An aspartate on a short helical turn, just two residues from an arginine, is the most distinctive feature of this site on ThiS, a thiamine biosynthesis protein from Colwelliaceae. The binder is an antibody Fv. All structures and all effects on binding described here come from computational prediction, not from experiment.

Target: MPTAKPQTASINIFINGESISLTDSSNNTLTDALTIYQQQNTALSNFALALNGEFISRADHPNTALKPNDSIDIFAPIQGG

Starting design: VH: DVQLQESGPSLVKPSQTLSLTCSVTGDSVSRHSWSWIRKFPGNRLEYMGYVDSDGDTTYNPSLKSRISITRDTSKNQYYLDLNSVTTEDTATYYCANNNLGYWGQGTLVTVSA VL: DIVLTQSPATLSVTPGNSVSLSCRASQSIEIQLHWYQQKSHESPRLLIKFANILESGIPSRFSGSGSGTDFTLSINSVETEDFGMYFCQQSEKSPRTFGGGTKLEIK

The two are predicted to dock like this:
């Protein structure tokens, strides 16, 4: 599979079941997806993230490329502690 | 169940390259990210770097000029090369998956003249 | 690099008593803090991920709390199998870093 620069065409991914289009992103990373998600939703803090069922640490977000139809689950802190 | 096993020499001379192998069973090396960690005498742990499912690597900047992590998906193995070692590289080396939930047994590598 | 400072360095406890171990980060790491146990001659074992999520198979007497810079690992009613080293590890920023460890030993 050749490594290619991301095209300007959009890819679709899911965050907590919500469809998000990644357009004009040069790398389509988890960081890029979360930036777009937070523009459309409540700002996130203190969260854990799973990509296709696997937990991904924040340090890895900038280097984690997304593919069409990837599924992201965000787990917010539990209130009550 | 995922299992990881380190193998390689236990003694390396200064200025040589330290080379280790991690053999993975129960999962495919090509489908996930895989890490190297080392523990120095005195219980100090250092995260060295990882190789991802696309074969791209991310290294601890303190090691960037000396470290190489590679893989052979046909053997289901990944590798650590650490160049130009000194006695300060004496440590127990661990392979692990990227979220550090599965670790190998660890292998002690002594760097000594 | 983000420095994680664990205290105390050594904690002596009689089995059956409860203990708390501290990990403090040099800057906010939100909840990107994980706890490991390492017994003599064993590999590290993940206990708690993302500050308070218990790893599958870990006894419920282990719990984690905190966010930002101050984190705590709690062990309710210490068992003899719990003695060993405990490390925190942050994954907020590269490079990932570990704390210096707390040794939990029998009193």
């Amino acid at each position: 599979m050749p490594t290619a620069k991301p095209q300007t065409a959009s890819i679709n991914i899911f965050i907590n079941g919500e469809s998000i289009s990644l357009t004009d992103s040069s790398n389509n990373t988890l960081t890029d997806a979360l930036t777009i998600y937070q523009q459309q939703n409540t700002a996130l803090s203190n969260f854990a993230l799973a990509l296709n069922g696997e937990f991904i640490s924040r340090a890895d977000h900038p280097n984690t490329a997304l593919k069409p139809n990837d599924s992201i689950d965000i787990f917010a802190p539990i209130q009550g502690g | 169940d995922v299992q990881l096993q380190e193998s390689g020499p236990s003694l390396v001379k200064p200025s040589q390259t330290l080379s280790l192998t991690c053999s993975v069973t129960g999962d495919s090396v090509s489908r996930h990210s895989w890490s190297w960690i080392r523990k120095f005498p005195g219980n100090r742990l250092e995260y060295m770097g990882y190789v991802d499912s696309d074969g791209d690597t991310t290294y601890n900047p303190s090691l960037k000029s000396r470290i190489s992590i590679t893989r052979d998906t046909s053997k289901n193995q990944y590798y650590l090369d650490l160049n130009s070692v000194t006695t300060e590289d004496t440590a127990t080396y661990y392979c692990a998956n990227n979220n550090l939930g599965y670790w190998g047994q660890g292998t002690l590598v002594t760097v000594s003249a | 690099d983000i420095v994680l400072t664990q205290s105390p360095a050594t904690l002596s406890v009689t089995p059956g008593n409860s203990v708390s171990l501290s990990c403090r980060a040099s800057q906010s790491i939100e909840i990107q803090l994980h706890w490991y146990q390492q017994k003599s001659h064993e590999s590290p074992r993940l206990l708690i991920k993302f500050a308070n999520i218990l790893e599958s198979g870990i006894p419920s007497r282990f719990s984690g709390s905190g966010s930002g810079t101050d984190f705590t690992l709690s062990i309710n009613s210490v068992e003899t199998e719990d003695f060993g080293m405990y490390f925190c590890q942050q994954s907020e920023k590269s490079p990932r870093t570990f704390g210096g460890g707390t040794k939990l030993e029998i009193k």

Binder residues carry H: for the heavy chain or L: for the light chain, and target residues have no prefix. Numbering is sequential along each chain and follows no antibody scheme.

In the starting design, the aspartate, D60, forms a salt bridge with L:R96 and hydrogen bonds with H:Y50 and H:N98. The arginine, R58, pairs with L:E30 and L:E92. Nearby, light-chain residues cover N46, F47, A48 and F55. Each mutant is compared with the template, meaning the best design so far, which at first is the starting design.

H:D54E/L:K49L/L:S91Y is expected to be a weaker binder. In the template, L:S91 of CDR-L3 hydrogen-bonds to S57 and pairs backbone to backbone with A59, an approach that may be too close for tyrosine. Framework residue L:K49 rests on F55, while H:D54 of CDR-H2 only grazes K67. The mutant has no reliable pose, so its contacts are unknown.

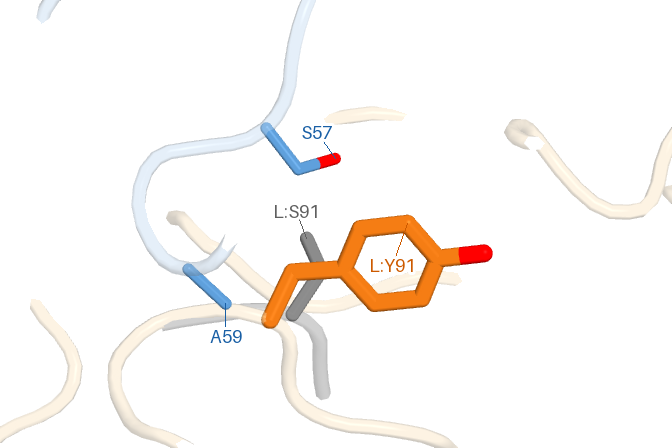
L:S91Y beside S57 and A59, with the old side chain in gray, the new one in orange and target residues in blue. Dashes in these pictures mark polar contacts in a single prediction; the description keeps to bonds found in a majority of the models.

L:I31M/L:E92F is predicted to diminish binding. L:I31 of CDR-L1 lies against N46 and F47, and L:E92 of CDR-L3 both leans on R58 and pairs with its charge. Phenylalanine could stack on an arginine but cannot form the salt bridge. That loss is a plausible cause, though the mutant's placement is too uncertain to confirm it.

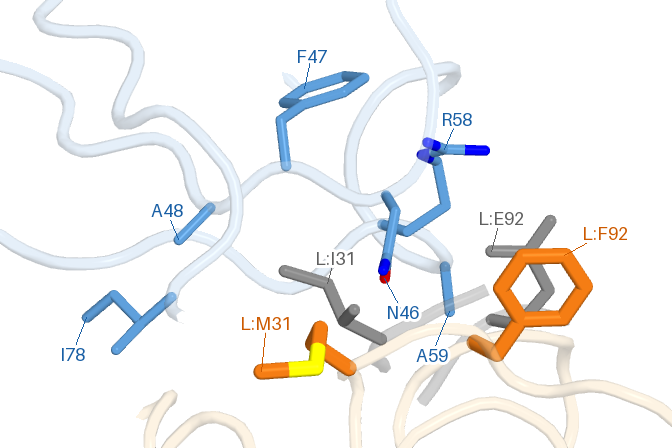
L:I31M/L:E92F with N46, F47, R58 and A59.

L:Q32F/L:E92F is predicted to destabilize the complex severely. L:Q32 of CDR-L1 lies along R58 and hydrogen-bonds to the backbones of F47 and R58, tying two stretches of the target together. A phenylalanine side chain cannot make those bonds. No dependable pose emerges, but since the previous mutant also carries L:E92F, the steeper decline suggests that L:Q32F costs more than L:I31M.

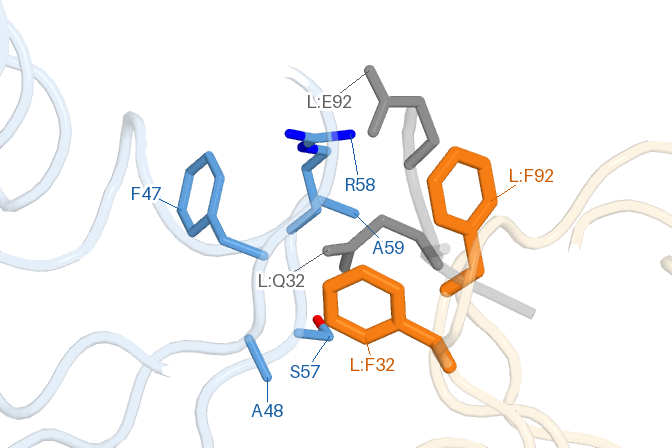
L:Q32F/L:E92F with F47, S57, R58 and A59.

For H:D54Y/H:N99I, the prediction is a weaker binder. Both positions are peripheral: H:D54 brushes K67, and H:N99 of CDR-H3 brushes F55. The mutations trade small polar side chains for larger, more hydrophobic ones, and the complex is no longer modelled with confidence. Such faint original contacts do not explain the decline.

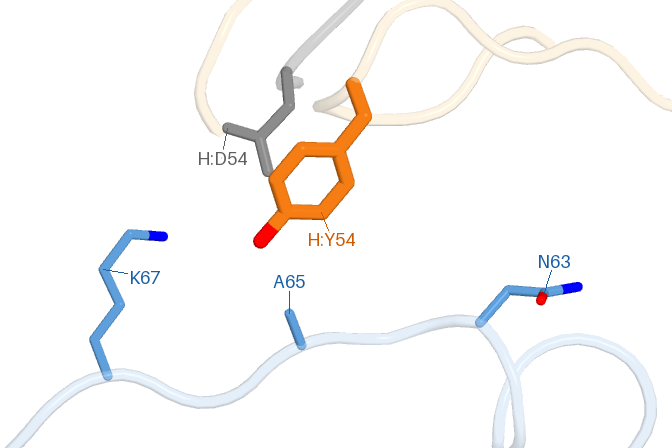
H:D54Y near N63, A65 and K67.

L:I31H/L:K49F/L:I53V is predicted to be damaging. It places rings where L:I31 meets N46 and F47 and where L:K49 meets F55, and shortens L:I53 of CDR-L2, which has only a glancing contact with A48. The rings may fit this surface less well than the aliphatic chains they replace, although there is no trustworthy pose to check.

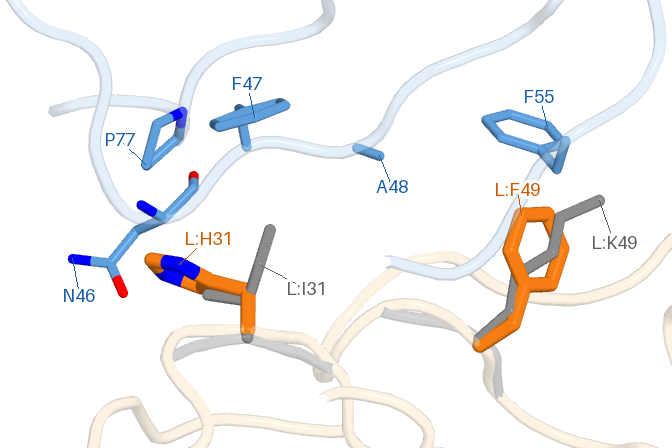
L:I31H/L:K49F, laid onto the template's pose, with N46, F47, A48 and F55.

Binding is predicted to diminish with H:T58H/L:I31N/L:Q32L. H:T58 of CDR-H2 hardly reaches N63, so the light-chain mutations are the likelier cause. They reverse the polarity of two neighbors: asparagine replaces the hydrophobic contact with N46 and F47, and leucine replaces the amide that bonds to the target backbone. Where the mutant sits is uncertain.

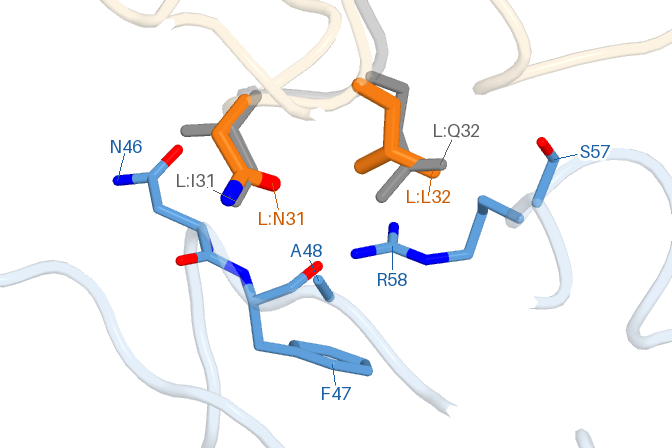
L:Q32L/L:I31N, laid onto the template's pose, with N46, F47 and R58.

H:N98T/L:R96K is expected to be a weaker binder. Both mutations affect partners of D60, the hydrogen bond from H:N98 in CDR-H3 and the salt bridge from L:R96 in CDR-L3. Threonine is still polar and lysine still positive, so reach and geometry may matter as well as chemical class. The model gives no firm pose, and the two effects cannot be separated.

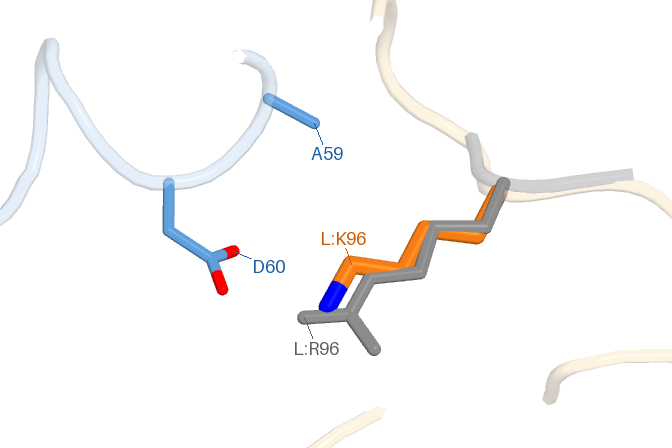
L:R96K, laid onto the template's pose, with A59 and D60.

L:Q32S/L:S91A is predicted to destabilize the complex. Serine is probably too short to reach the backbone groups that L:Q32 holds, and alanine lacks the hydroxyl that L:S91 offers S57. The mutant cannot be placed reliably. Since both side chains shrink, lost hydrogen bonds are a more natural explanation than crowding.

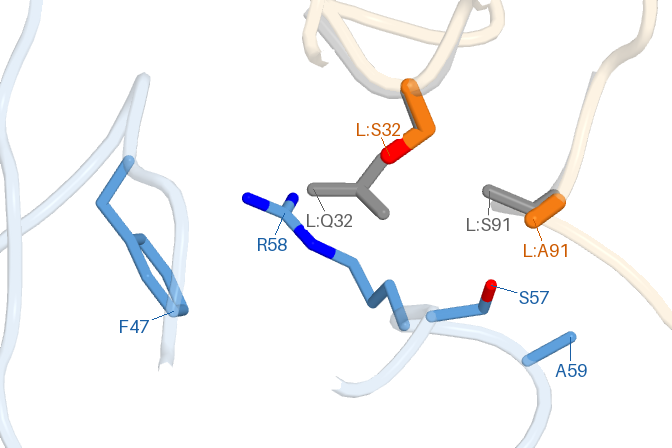
L:S91A/L:Q32S with F47, S57, R58 and A59.

A weaker binder is expected from H:Y50S/L:I31L/L:K49L. H:Y50 of CDR-H2 both touches D60 and hydrogen-bonds to it, across a distance that serine is unlikely to span. The leucines reshape the contacts with N46, F47 and F55, and one also removes a charge. Without a credible pose, any of the three could be responsible.

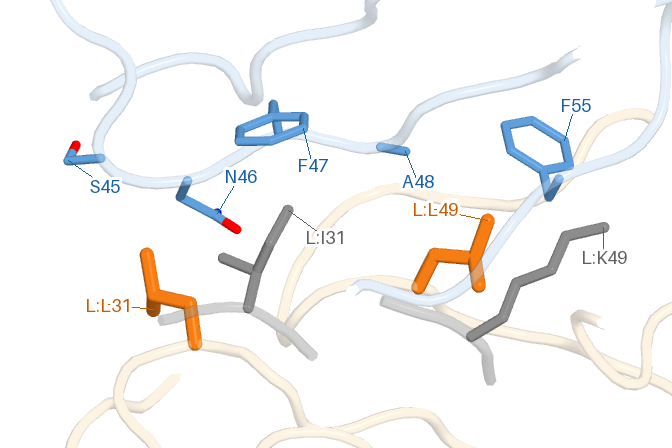
L:I31L/L:K49L with N46, F47, A48 and F55.

L:I31F/L:Q32G/L:E92D is predicted to be highly damaging, and it yields no convincing pose. Glycine deletes the side chain that links F47 and R58, aspartate keeps the charge facing R58 but shortens its reach, and phenylalanine adds bulk beside N46. Together they probably dismantle much of the light chain's hold around R58.

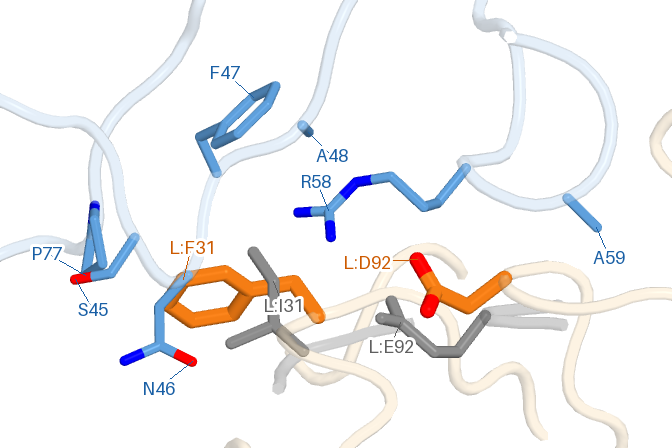
L:I31F/L:E92D, laid onto the template's pose, with N46, F47, R58 and A59.

H:S33R/H:Y50K/L:N52S is predicted to boost binding greatly. H:K50 forms a salt bridge with D60 in place of the tyrosine's hydrogen bond and packing. Two positions that had no steady contact now skim the target: H:R33 of CDR-H1 at I56 and T64, and L:S52 of CDR-L2 at P77. L:I53 also settles onto F55. Added positive charge near D60 is the most plausible source of the gain, though no mutation is tested alone. All three carry forward as the new template.

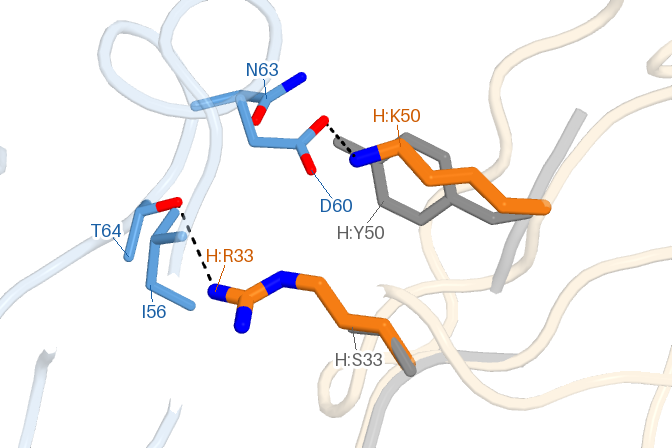
H:Y50K/H:S33R with I56, D60, N63 and T64.

H:H32F/H:T58D is expected to be a much weaker binder. H:F32 of CDR-H1 lies against E54, which the histidine only grazed. H:D58, however, puts a negative charge close to D60, where the threonine was neutral and just reached N63. H:D54 gains a salt bridge with K67 and L:S91 moves against S57, but packing is lost between L:E30 and N46, L:F50 and S57, and L:I53 and F55. Repulsion from D60 may be shifting the whole Fv.

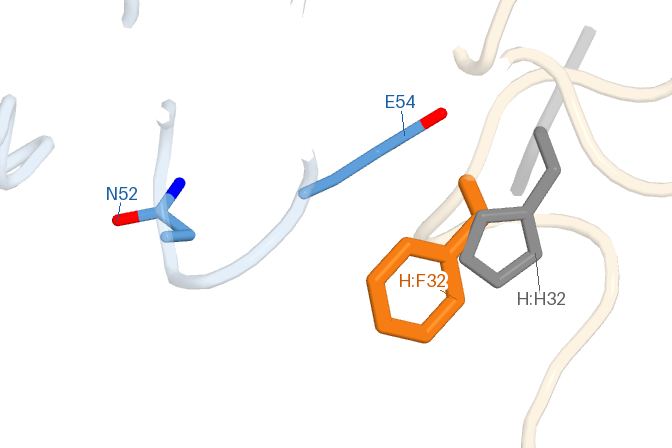
H:H32F beside N52 and E54.

H:H32F/H:T58D/L:S94D is predicted to diminish binding sharply. It repeats the previous pair and adds another aspartate in CDR-L3, where L:S94 lightly touches A59, next to D60. This time the pose is unresolved. The result is consistent with an unfavorable charge at H:58, but says little about the added mutation.

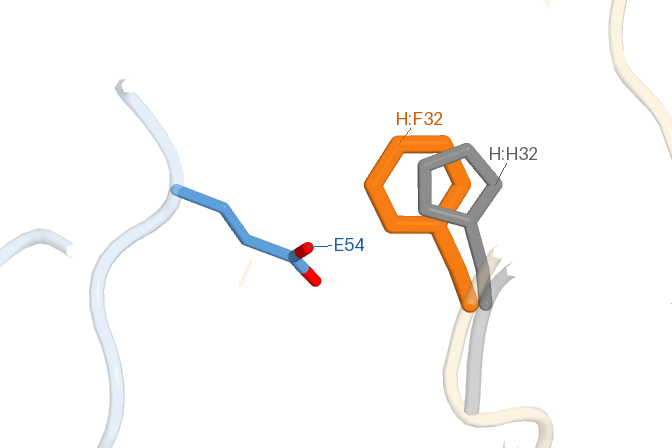
H:H32F, laid onto the template's pose, beside E54.

H:H32F/L:I29V/L:S94D is predicted to stabilize the complex. H:F32 now spreads over L51, E54 and I56, a partly hydrophobic patch that suits its ring. H:R31 gains a salt bridge with E54, and H:R33 closes in to form one with D60. Position L:29 in CDR-L1 makes no steady contact before or after. L:D94 trades a light touch on A59 for a like charge near D60, perhaps offset by the surrounding cations. Because H:F32 and L:D94 both appear here, H:T58D becomes the main suspect in the two preceding mutants. This mutant becomes the template.

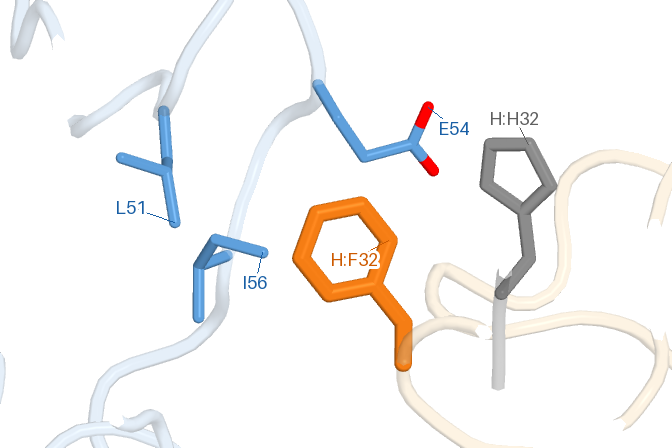
H:H32F with L51, E54 and I56.

A large loss of binding is predicted for L:I31Y/L:S91P. In the template, L:I31 nestles among N46, F47, A48 and P77, where tyrosine may not fit. Proline at L:91 removes the hydroxyl that bonds to S57 and constrains the backbone that pairs with A59. The mutant lacks a well-defined pose, so both explanations remain inferences.

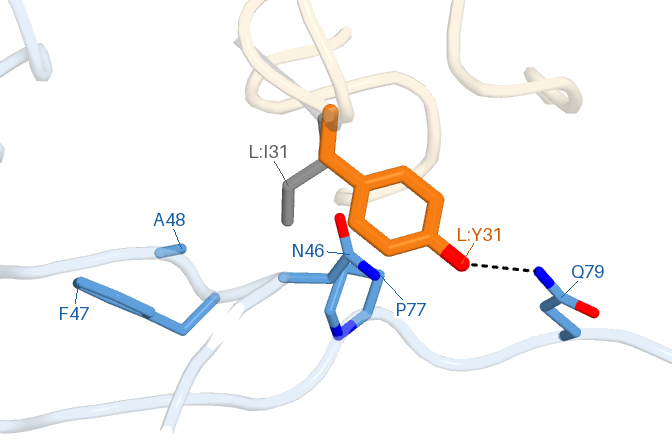
L:I31Y with N46, F47, A48 and P77.

H:N99P/L:E30N is predicted to destabilize the complex markedly. L:E30 of CDR-L1 forms a salt bridge with R58, rests on N46 and hydrogen-bonds to its backbone. The shorter, neutral asparagine gives all this up for a contact with S45. H:P99 sits against F55, where the asparagine only skimmed E54 and F55, but H:F32 slips off L51 and I56, and H:R33 loses a hydrogen bond to the N63 backbone. Both the missing charge and a stiffer CDR-H3 may contribute.

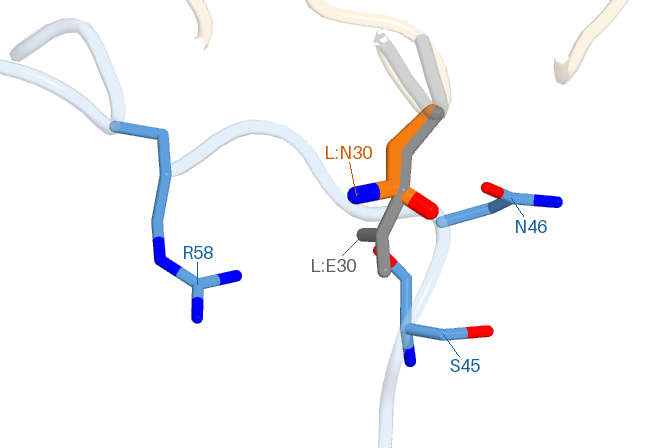
L:E30N with S45, N46 and R58.

H:G101A/L:I53M is expected to be a stronger binder. L:M53 lies on F55 as the isoleucine did, and its flexible, sulfur-containing chain may suit the ring better. H:101 in CDR-H3 makes no steady contact as either residue, though alanine could steady the loop. H:F32 loses L51 and L:F50 loses S57, so the contacts alone do not account for the gain. Both mutations join the template.

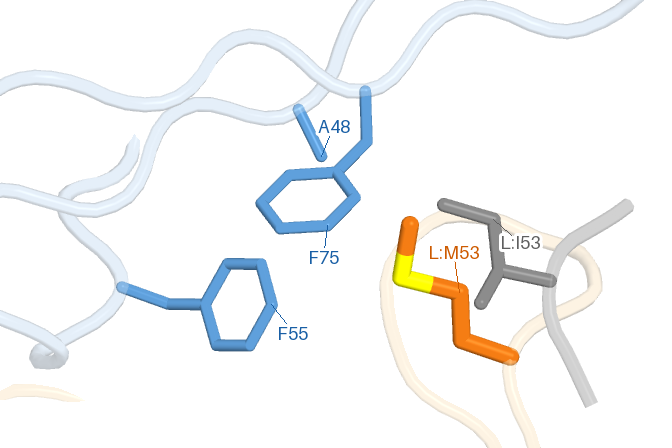
L:I53M with A48, F55 and F75.

H:K50L/L:D94G/L:R96L is predicted to be severely damaging. The salt bridges from H:K50 and L:R96 to D60 disappear, leaving H:L50 faintly touching D60, and L:G94 and L:L96 faintly touching A59. H:R33 also loses its bond to the N63 backbone. Removing the like charge at L:94 does not compensate, probably because D60 now faces hydrophobic side chains in place of counterions.

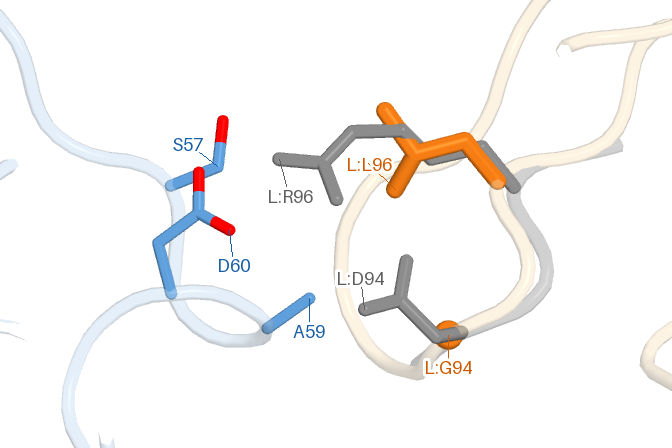
L:R96L/L:D94G with S57, A59 and D60.

The best design overall is the template carrying H:H32F/H:S33R/H:Y50K/H:G101A and L:I29V/L:N52S/L:I53M/L:S94D. It is expected to be a much stronger binder than the starting design, and its interface is modelled with confidence.

Final design: VH: DVQLQESGPSLVKPSQTLSLTCSVTGDSVSRFRWSWIRKFPGNRLEYMGKVDSDGDTTYNPSLKSRISITRDTSKNQYYLDLNSVTTEDTATYYCANNNLAYWGQGTLVTVSA VL: DIVLTQSPATLSVTPGNSVSLSCRASQSVEIQLHWYQQKSHESPRLLIKFASMLESGIPSRFSGSGSGTDFTLSINSVETEDFGMYFCQQSEKDPRTFGGGTKLEIK

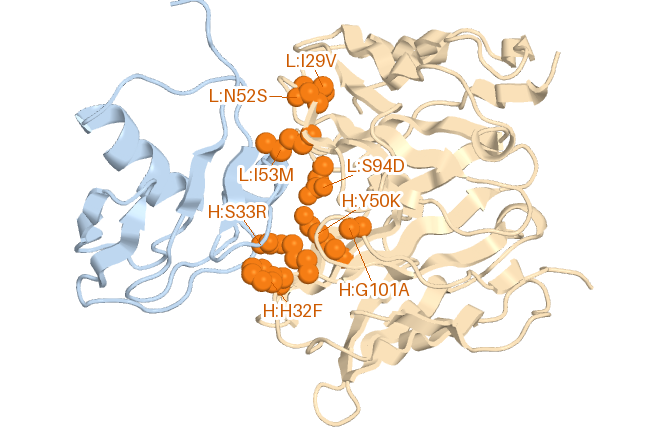
The whole final complex, with the target in pale blue, the binder in pale orange and the side chains that differ from the start as orange spheres.

The predictions favor a binder that meets D60 with long, positive side chains, here H:R33, H:K50 and L:R96. H:R33 also hydrogen-bonds to T64 and the N63 backbone. R58 calls for the opposite charge, supplied by glutamates at L:30 and L:92. Around it, the favored residues make specific hydrogen bonds: glutamine at L:32 to the F47 and R58 backbones, and a small serine at L:91 to S57, with the CDR-L3 backbone free to pair with A59.

On the neighboring surface, the predictions favor close packing, with isoleucine at L:31 on N46 and F47, phenylalanine at H:32 on E54 and I56, and L:K49, L:F50 and L:M53 around F55. H:N98 adds hydrogen bonds to E54 and the F55 backbone.

The predictions argue against removing the charges that face R58 and D60, replacing L:Q32 or L:S91, and placing rings at L:31. They also disfavor aspartate at H:58, although one at L:94 appears tolerated near D60. Every mutant combines several mutations, so these preferences are firmer for groups of residues than for any single position.